The binder covered a surface of a Ceratobasidiaceae cutinase made up of two loop segments, one rich in glycine, and a neighbouring patch of aromatic and aliphatic side chains. All structures and effects on binding were computed, and none was tested experimentally.

Target sequence: MLLIKALFSLLFFAISSRAAPIDGRQTSCSALQLIFLAGTNEDHGLGSVGGPLSAALTSAVSGTTTYSVPYDTSVEYGPTITAGARMTVEYITAQAARCPSQRFALGGYSKGAMVLHSMSLSSALKAKVTAIVVFGDPYRGINNNWPISSPVVNSKPRSGFTNSQNVASFCNDGDIICRGGLSVPAHLTYGEDGSTGIAAAFIQNHL

Starting sequence of the 68-residue minibinder: MTEEENVKFLSDSFQALKKAKKAVRENGGSSSEVKEAVRKVFDKKLDEIKDKDKEAFDFLEAKKEGYL

Computed backbone of the complex, before any changes:
Amino acid sequence: MLLIKALFSLLFFAISSRAAPIDGRQTSCSALQLIFLAGTNEDHGLGSVGGPLSAALTSAVSGTTTYSVPYDTSVEYGPTITAGARMTVEYITAQAARCPSQRFALGGYSKGAMVLHSMSLSSALKAKVTAIVVFGDPYRGINNNWPISSPVVNSKPRSGFTNSQNVASFCNDGDIICRGGLSVPAHLTYGEDGSTGIAAAFIQNHL
Amino acid sequence: MTEEENVKFLSDSFQALKKAKKAVRENGGSSSEVKEAVRKVFDKKLDEIKDKDKEAFDFLEAKKEGYL
């Protein structure tokens, strides 16, 4: 009896690790696509923030597609951030060509926010980005490069936002990464603390 | 390094950067002088962690590159 349960658990994990398509529908055209950059060591998809955000956004905006950028999420920061930024620009360029009427929302958590800041979009591609949401951003308040036209940053989106703001920077009280606090849990809870629901509403209001 | 030591180091690094910027601005320093003070803090903190924790070093180095 115990051996059967252990075998089932191993088979389930092995089956789960098989190469299923990345959730986020790589090439389908939609009115809105979320492009998301997961955090450090969040390989194989949207991660702990991107999953909940995609779910909230597709519920709020029917027909939304999601693309998880398959960049190297390892602890090798500098080179993998640069390569991830290039990968993301290349994807958006190709997707905008395939889908000329498509608009984009960009999201990034932790290391993924560093990748987002490092992107160099043309003015034409920046115009297709309707909103940016970042969570636990290591560059918060220190890097002002945003891949969007005329960036207006809301640094406290949980306290409310206006239509004039097109970038939302979620930074929990005590987060060691985005504000130099002492709380590791504050950096780890964005996917489950209501932040992604507010981020989805933020994106929806910029359609 | 332990998780607690890493948290302390990252928090201390953040506060050192904030303190350096504030000190230069309060003395009437230019944006160029702020950047130089910030660079010095980054270089000091990178030297402190260099042989102790590669992950923390690489993270702080990437943060420096995004600032400067």

Binder helix 1 lay along the target loop from Ile176 to Leu182. Helix 3 ran from target Val75 and Tyr77, past Met114, to the loop from Pro138 to Asn143. Each trial was compared with the reference, the best design up to that point.

In trial 1, the R25L/K63Y variant had improved predicted binding and became the reference. In helix 3, binder Lys63 had rested against target Ile142, whereas Tyr63 also reached Pro138. A ring plausibly covered this nonpolar surface better than a flexible, charged chain, although helix 1 lost hydrogen bonds to target Gly180. Position 25 made no lasting contact before or after, but its contribution was not tested separately.

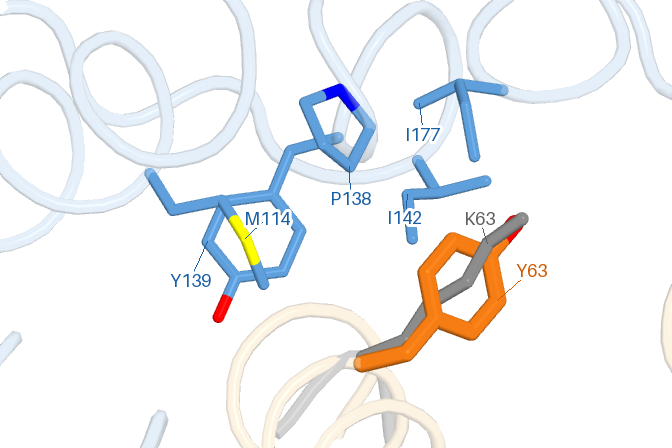
K63Y near target Pro138, Tyr139 and Ile142, with the old side chain gray, the new one orange and target residues blue. The close-ups each come from a single predicted structure, whose polar contacts are dashed; the text counts only contacts that most of the models share.

In trial 2, F14M/E55K lowered predicted binding. Binder Met14 retained the contact of Phe14 with target Gly180 and added Ile177, while Lys55, like Glu55, lay against target Val75. The contacts, which included new hydrogen bonds elsewhere, did not explain the decline. Either the lost ring or the reversed charge could have been responsible.

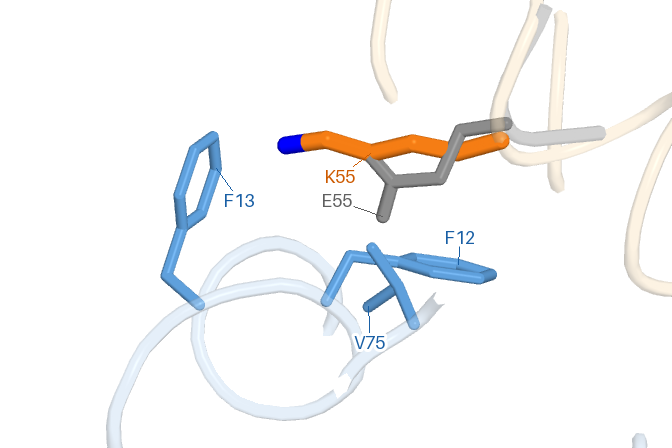
E55K near target Phe12, Phe13 and Val75, with the old binder laid onto the new pose.

Trial 3 introduced F59I/A62I, and the variant was predicted to bind far worse, with no reliable placement on the target. Binder Phe59 had sat against target Tyr77, Met114 and Pro138, and the backbone of Ala62 had hydrogen-bonded to Tyr139. Isoleucine may have lacked the reach of the ring at 59 or crowded the interface at 62.

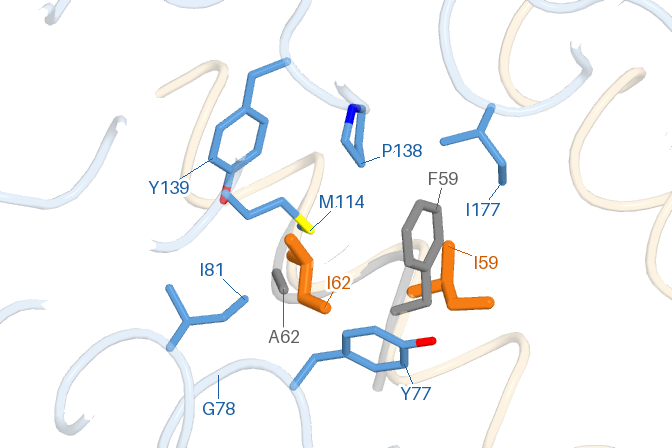
F59I/A62I laid onto the earlier pose, near target Tyr77, Met114, Pro138 and Tyr139.

With E55F/Y63F, in trial 4, the binder appeared in the model to bind far less tightly. No dependable pose emerged. Binder Glu55, beside target Val75, had traded its carboxylate for a bulky ring, and Tyr63, beside Pro138 and Ile142, had lost only its hydroxyl. Either polar group might have mattered.

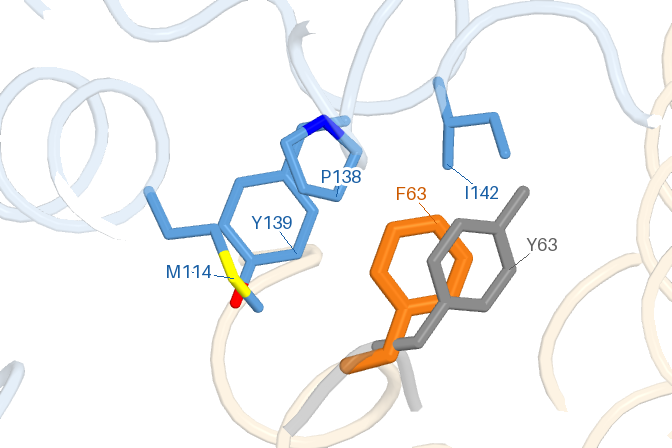
Y63F near target Met114, Pro138, Tyr139 and Ile142.

In trial 5, predicted binding of the N6S/F42L variant was improved, and it became the reference. Neither position, in helices 1 and 2 respectively, contacted the target consistently, so any effect was presumably indirect. Binder Ser11 gained hydrogen bonds to the backbone of target Gly180 and Gly181, and Phe14 reached Pro138. Binder Leu10 loosened from target Ile176, and Ala62 lost its bond to Tyr139.

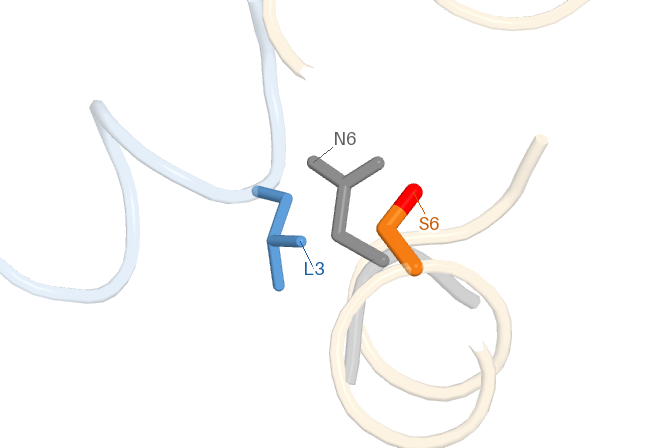
N6S near target Leu3.

In trial 6, K8M/E55P sharply lowered predicted binding. Binder Lys8 had only grazed target Leu182, and Met8 made no lasting contact. In this reference, Glu55 touched target Met1, Val75 and Tyr77 and hydrogen-bonded to Tyr77, whereas Pro55 kept only Val75. The binder shifted, and Ser11 lost its hydrogen bonds. Proline could not replace the carboxylate and may also have distorted helix 3.

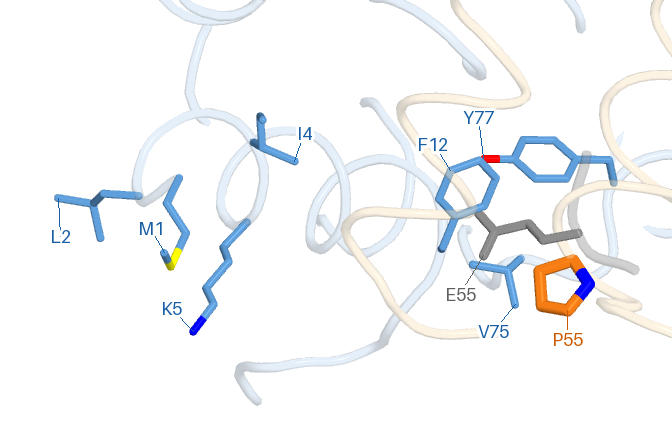
E55P near target Met1, Val75 and Tyr77.

Trial 7 introduced F14V/Y63A, which was predicted to bind far worse and could not be placed with confidence. Binder Phe14 had lain against target Pro138 and Ile177. Tyr63 had contacted target Met114, Pro138, Tyr139 and Ile142, with a hydrogen bond from its hydroxyl to the Pro138 backbone. Shrinking both rings probably left the surface around Pro138 poorly covered.

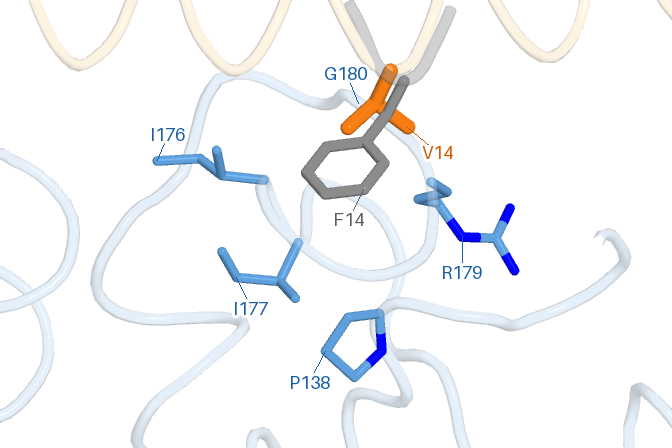
F14V near target Pro138, Ile177 and Gly180.

With S6N/S32E, in trial 8, the modelled binder appeared to bind about as tightly, and the reference was retained. The restored binder Asn6 brushed target Leu2, Leu3 and Ile4, while position 32 in helix 2 remained out of steady contact. This suggested, without proving it, that F42L had mattered more than N6S in trial 5.

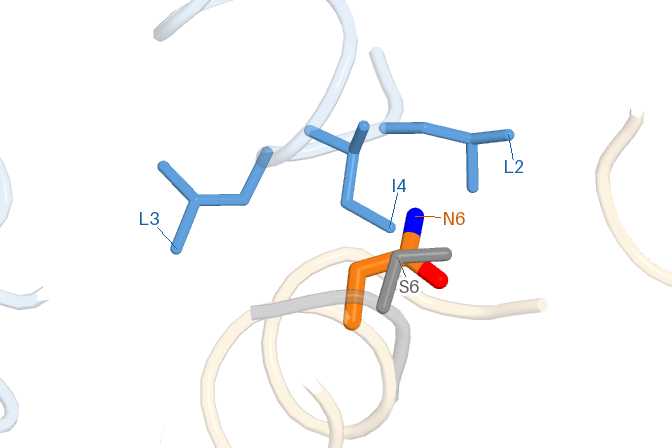
S6N near target Leu2, Leu3 and Ile4.

In trial 9, predicted binding of the V7A/E55R variant was severely impaired. Binder Val7 had nestled against target Leu3 and Ile176, but the smaller Ala7 only skimmed Ile176. Arg55 made glancing contacts and lacked the hydrogen bond of Glu55 to target Tyr77, and the binder shifted. Every replacement of Glu55 had accompanied a decline, consistent with a preference for its carboxylate, although none was made alone.

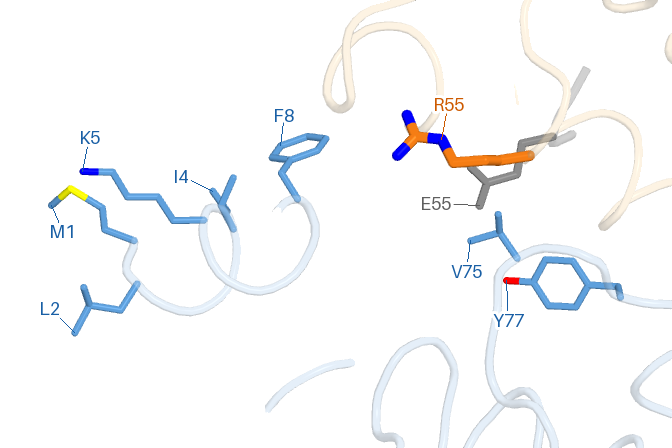
E55R near target Phe8, Val75 and Tyr77.

In trial 10, L10F/F14D greatly reduced predicted binding and left the pose uncertain. Binder Leu10 had only lightly touched target Ile4, Leu7 and Ile176. Asp14 substituted a short, charged side chain for the ring beside target Pro138 and Ile177, where shedding water would probably be costly. The added bulk of Phe10 might also have contributed.

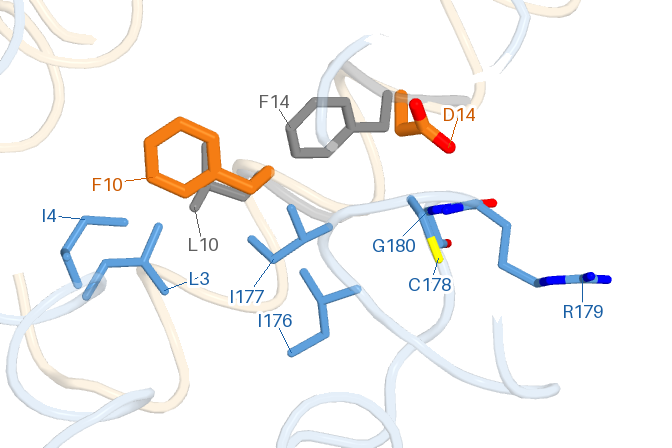
L10F/F14D laid onto the earlier pose, near target Ile4, Ile176 and Ile177.

Trial 11 introduced D53S/Y63D, and the variant was predicted to bind far worse, with no credible pose. Binder Asp53, in a loop, had been only marginally in contact with target Leu2. The likelier cause was Asp63, too short and polar to take the place of tyrosine among target Met114, Pro138 and Ile142.

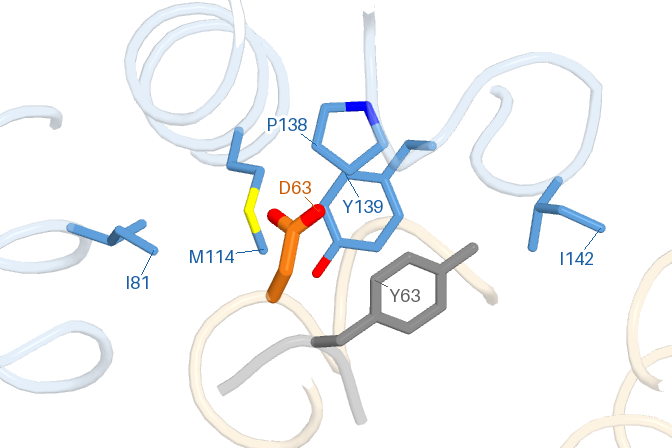
Y63D laid onto the earlier pose, near target Met114, Pro138, Tyr139 and Ile142.

With E3V/F59P, in trial 12, the binder appeared in the model to bind far less tightly and lacked a reliable placement. Binder Glu3 had merely brushed target Leu3. Proline at 59 removed the ring facing target Tyr77, Met114 and Pro138, as isoleucine had, and could additionally have kinked helix 3.

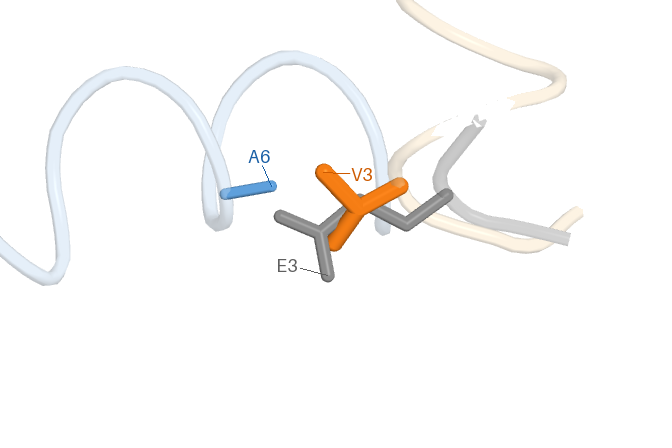
E3V laid onto the earlier pose, near target Ala6.

In trial 13, predicted binding of the K21G/Y67R variant was severely impaired. Binder Lys21 had hydrogen-bonded to the backbone of target Gly141 and leaned on Ile142, which Gly21 scarcely reached. Binder Tyr67 had covered target Ile142 and Asn143 and hydrogen-bonded through its backbone to Tyr139, whereas Arg67 only grazed Tyr139. Uncovering Ile142 from both helices may have caused the accompanying shift, in which Glu55 lost its bond to target Tyr77.

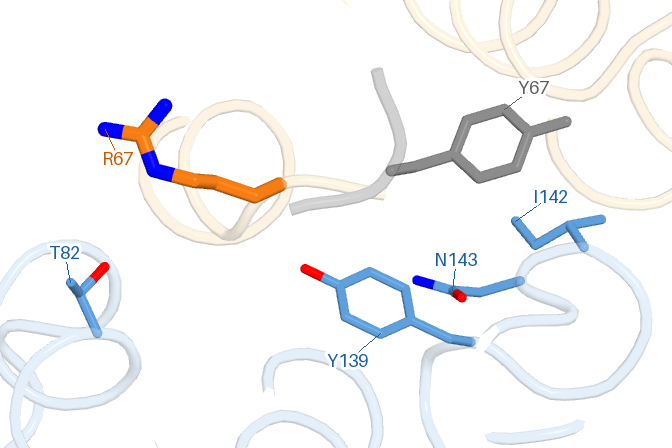
Y67R near target Tyr139, Ile142 and Asn143.

In trial 14, K8R/L10I lowered predicted binding. Binder Arg8 lost the faint contact of Lys8 with target Leu182, while Ile10 met target Ile4 and Ile176 more firmly than Leu10 had. These contacts offered little explanation, though β-branched isoleucine is generally less suited to a helix than leucine.

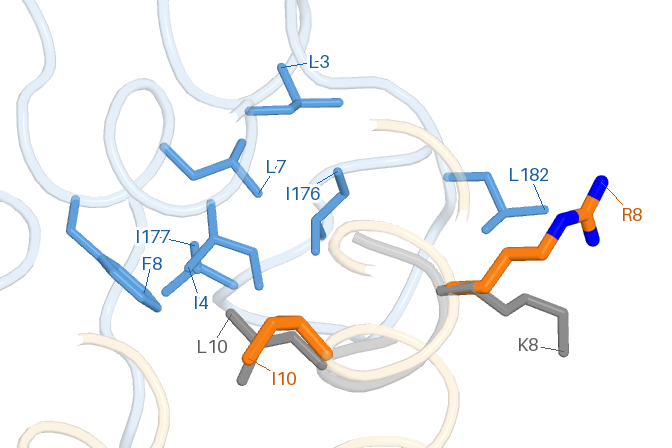
K8R/L10I near target Ile4, Ile176 and Leu182.

Trial 15 introduced S6T/Y67L, which was predicted to bind about equally well, and the reference was retained. Binder Thr6, like Ser6, had no lasting contact. Leu67 lost the backbone hydrogen bond to target Tyr139 but lay against Tyr139, Ile142 and Asn143. Unlike the arginine variant, this one suggested that nonpolar bulk at 67 could suffice without a ring.

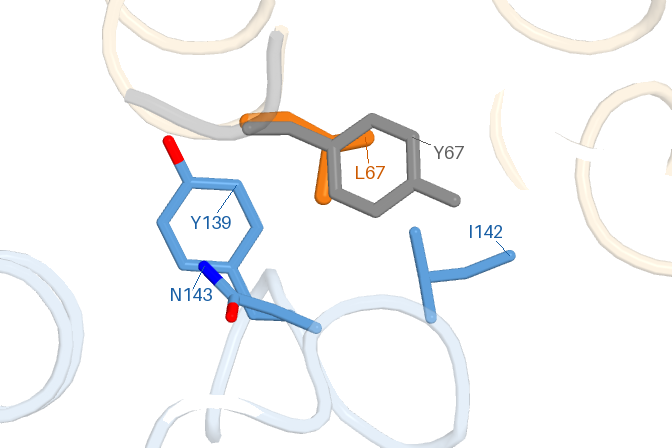
Y67L near target Tyr139, Ile142 and Asn143.

The best design was that of trial 5, carrying N6S/R25L/F42L/K63Y. It had a confidently modelled interface and was predicted to bind far better than the starting design.

Final sequence: MTEEESVKFLSDSFQALKKAKKAVLENGGSSSEVKEAVRKVLDKKLDEIKDKDKEAFDFLEAYKEGYL

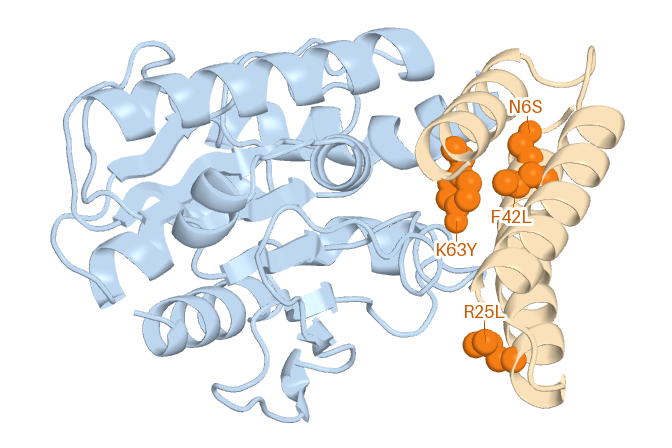
The final complex, with the target pale blue, the binder pale orange and side chains differing from the start as orange spheres.

Because substitutions were paired, individual preferences remained inferences. The predictions favored aromatic side chains around target Pro138, namely binder Phe14, Phe59 and Tyr63, the last also hydrogen-bonding to the target backbone. They favored Glu55 beside target Tyr77, Val7 against Leu3 and Ile176, and Lys21 together with tyrosine or leucine at 67 over Ile142. Binder Ser11, Gln15 and Lys18, never varied, supplied further hydrogen bonds to the target's loop backbones, and position 6 tolerated small polar residues. The predictions disfavored variants with smaller or acidic residues in place of the central rings, proline in helix 3, or a positive charge at 55 or 67.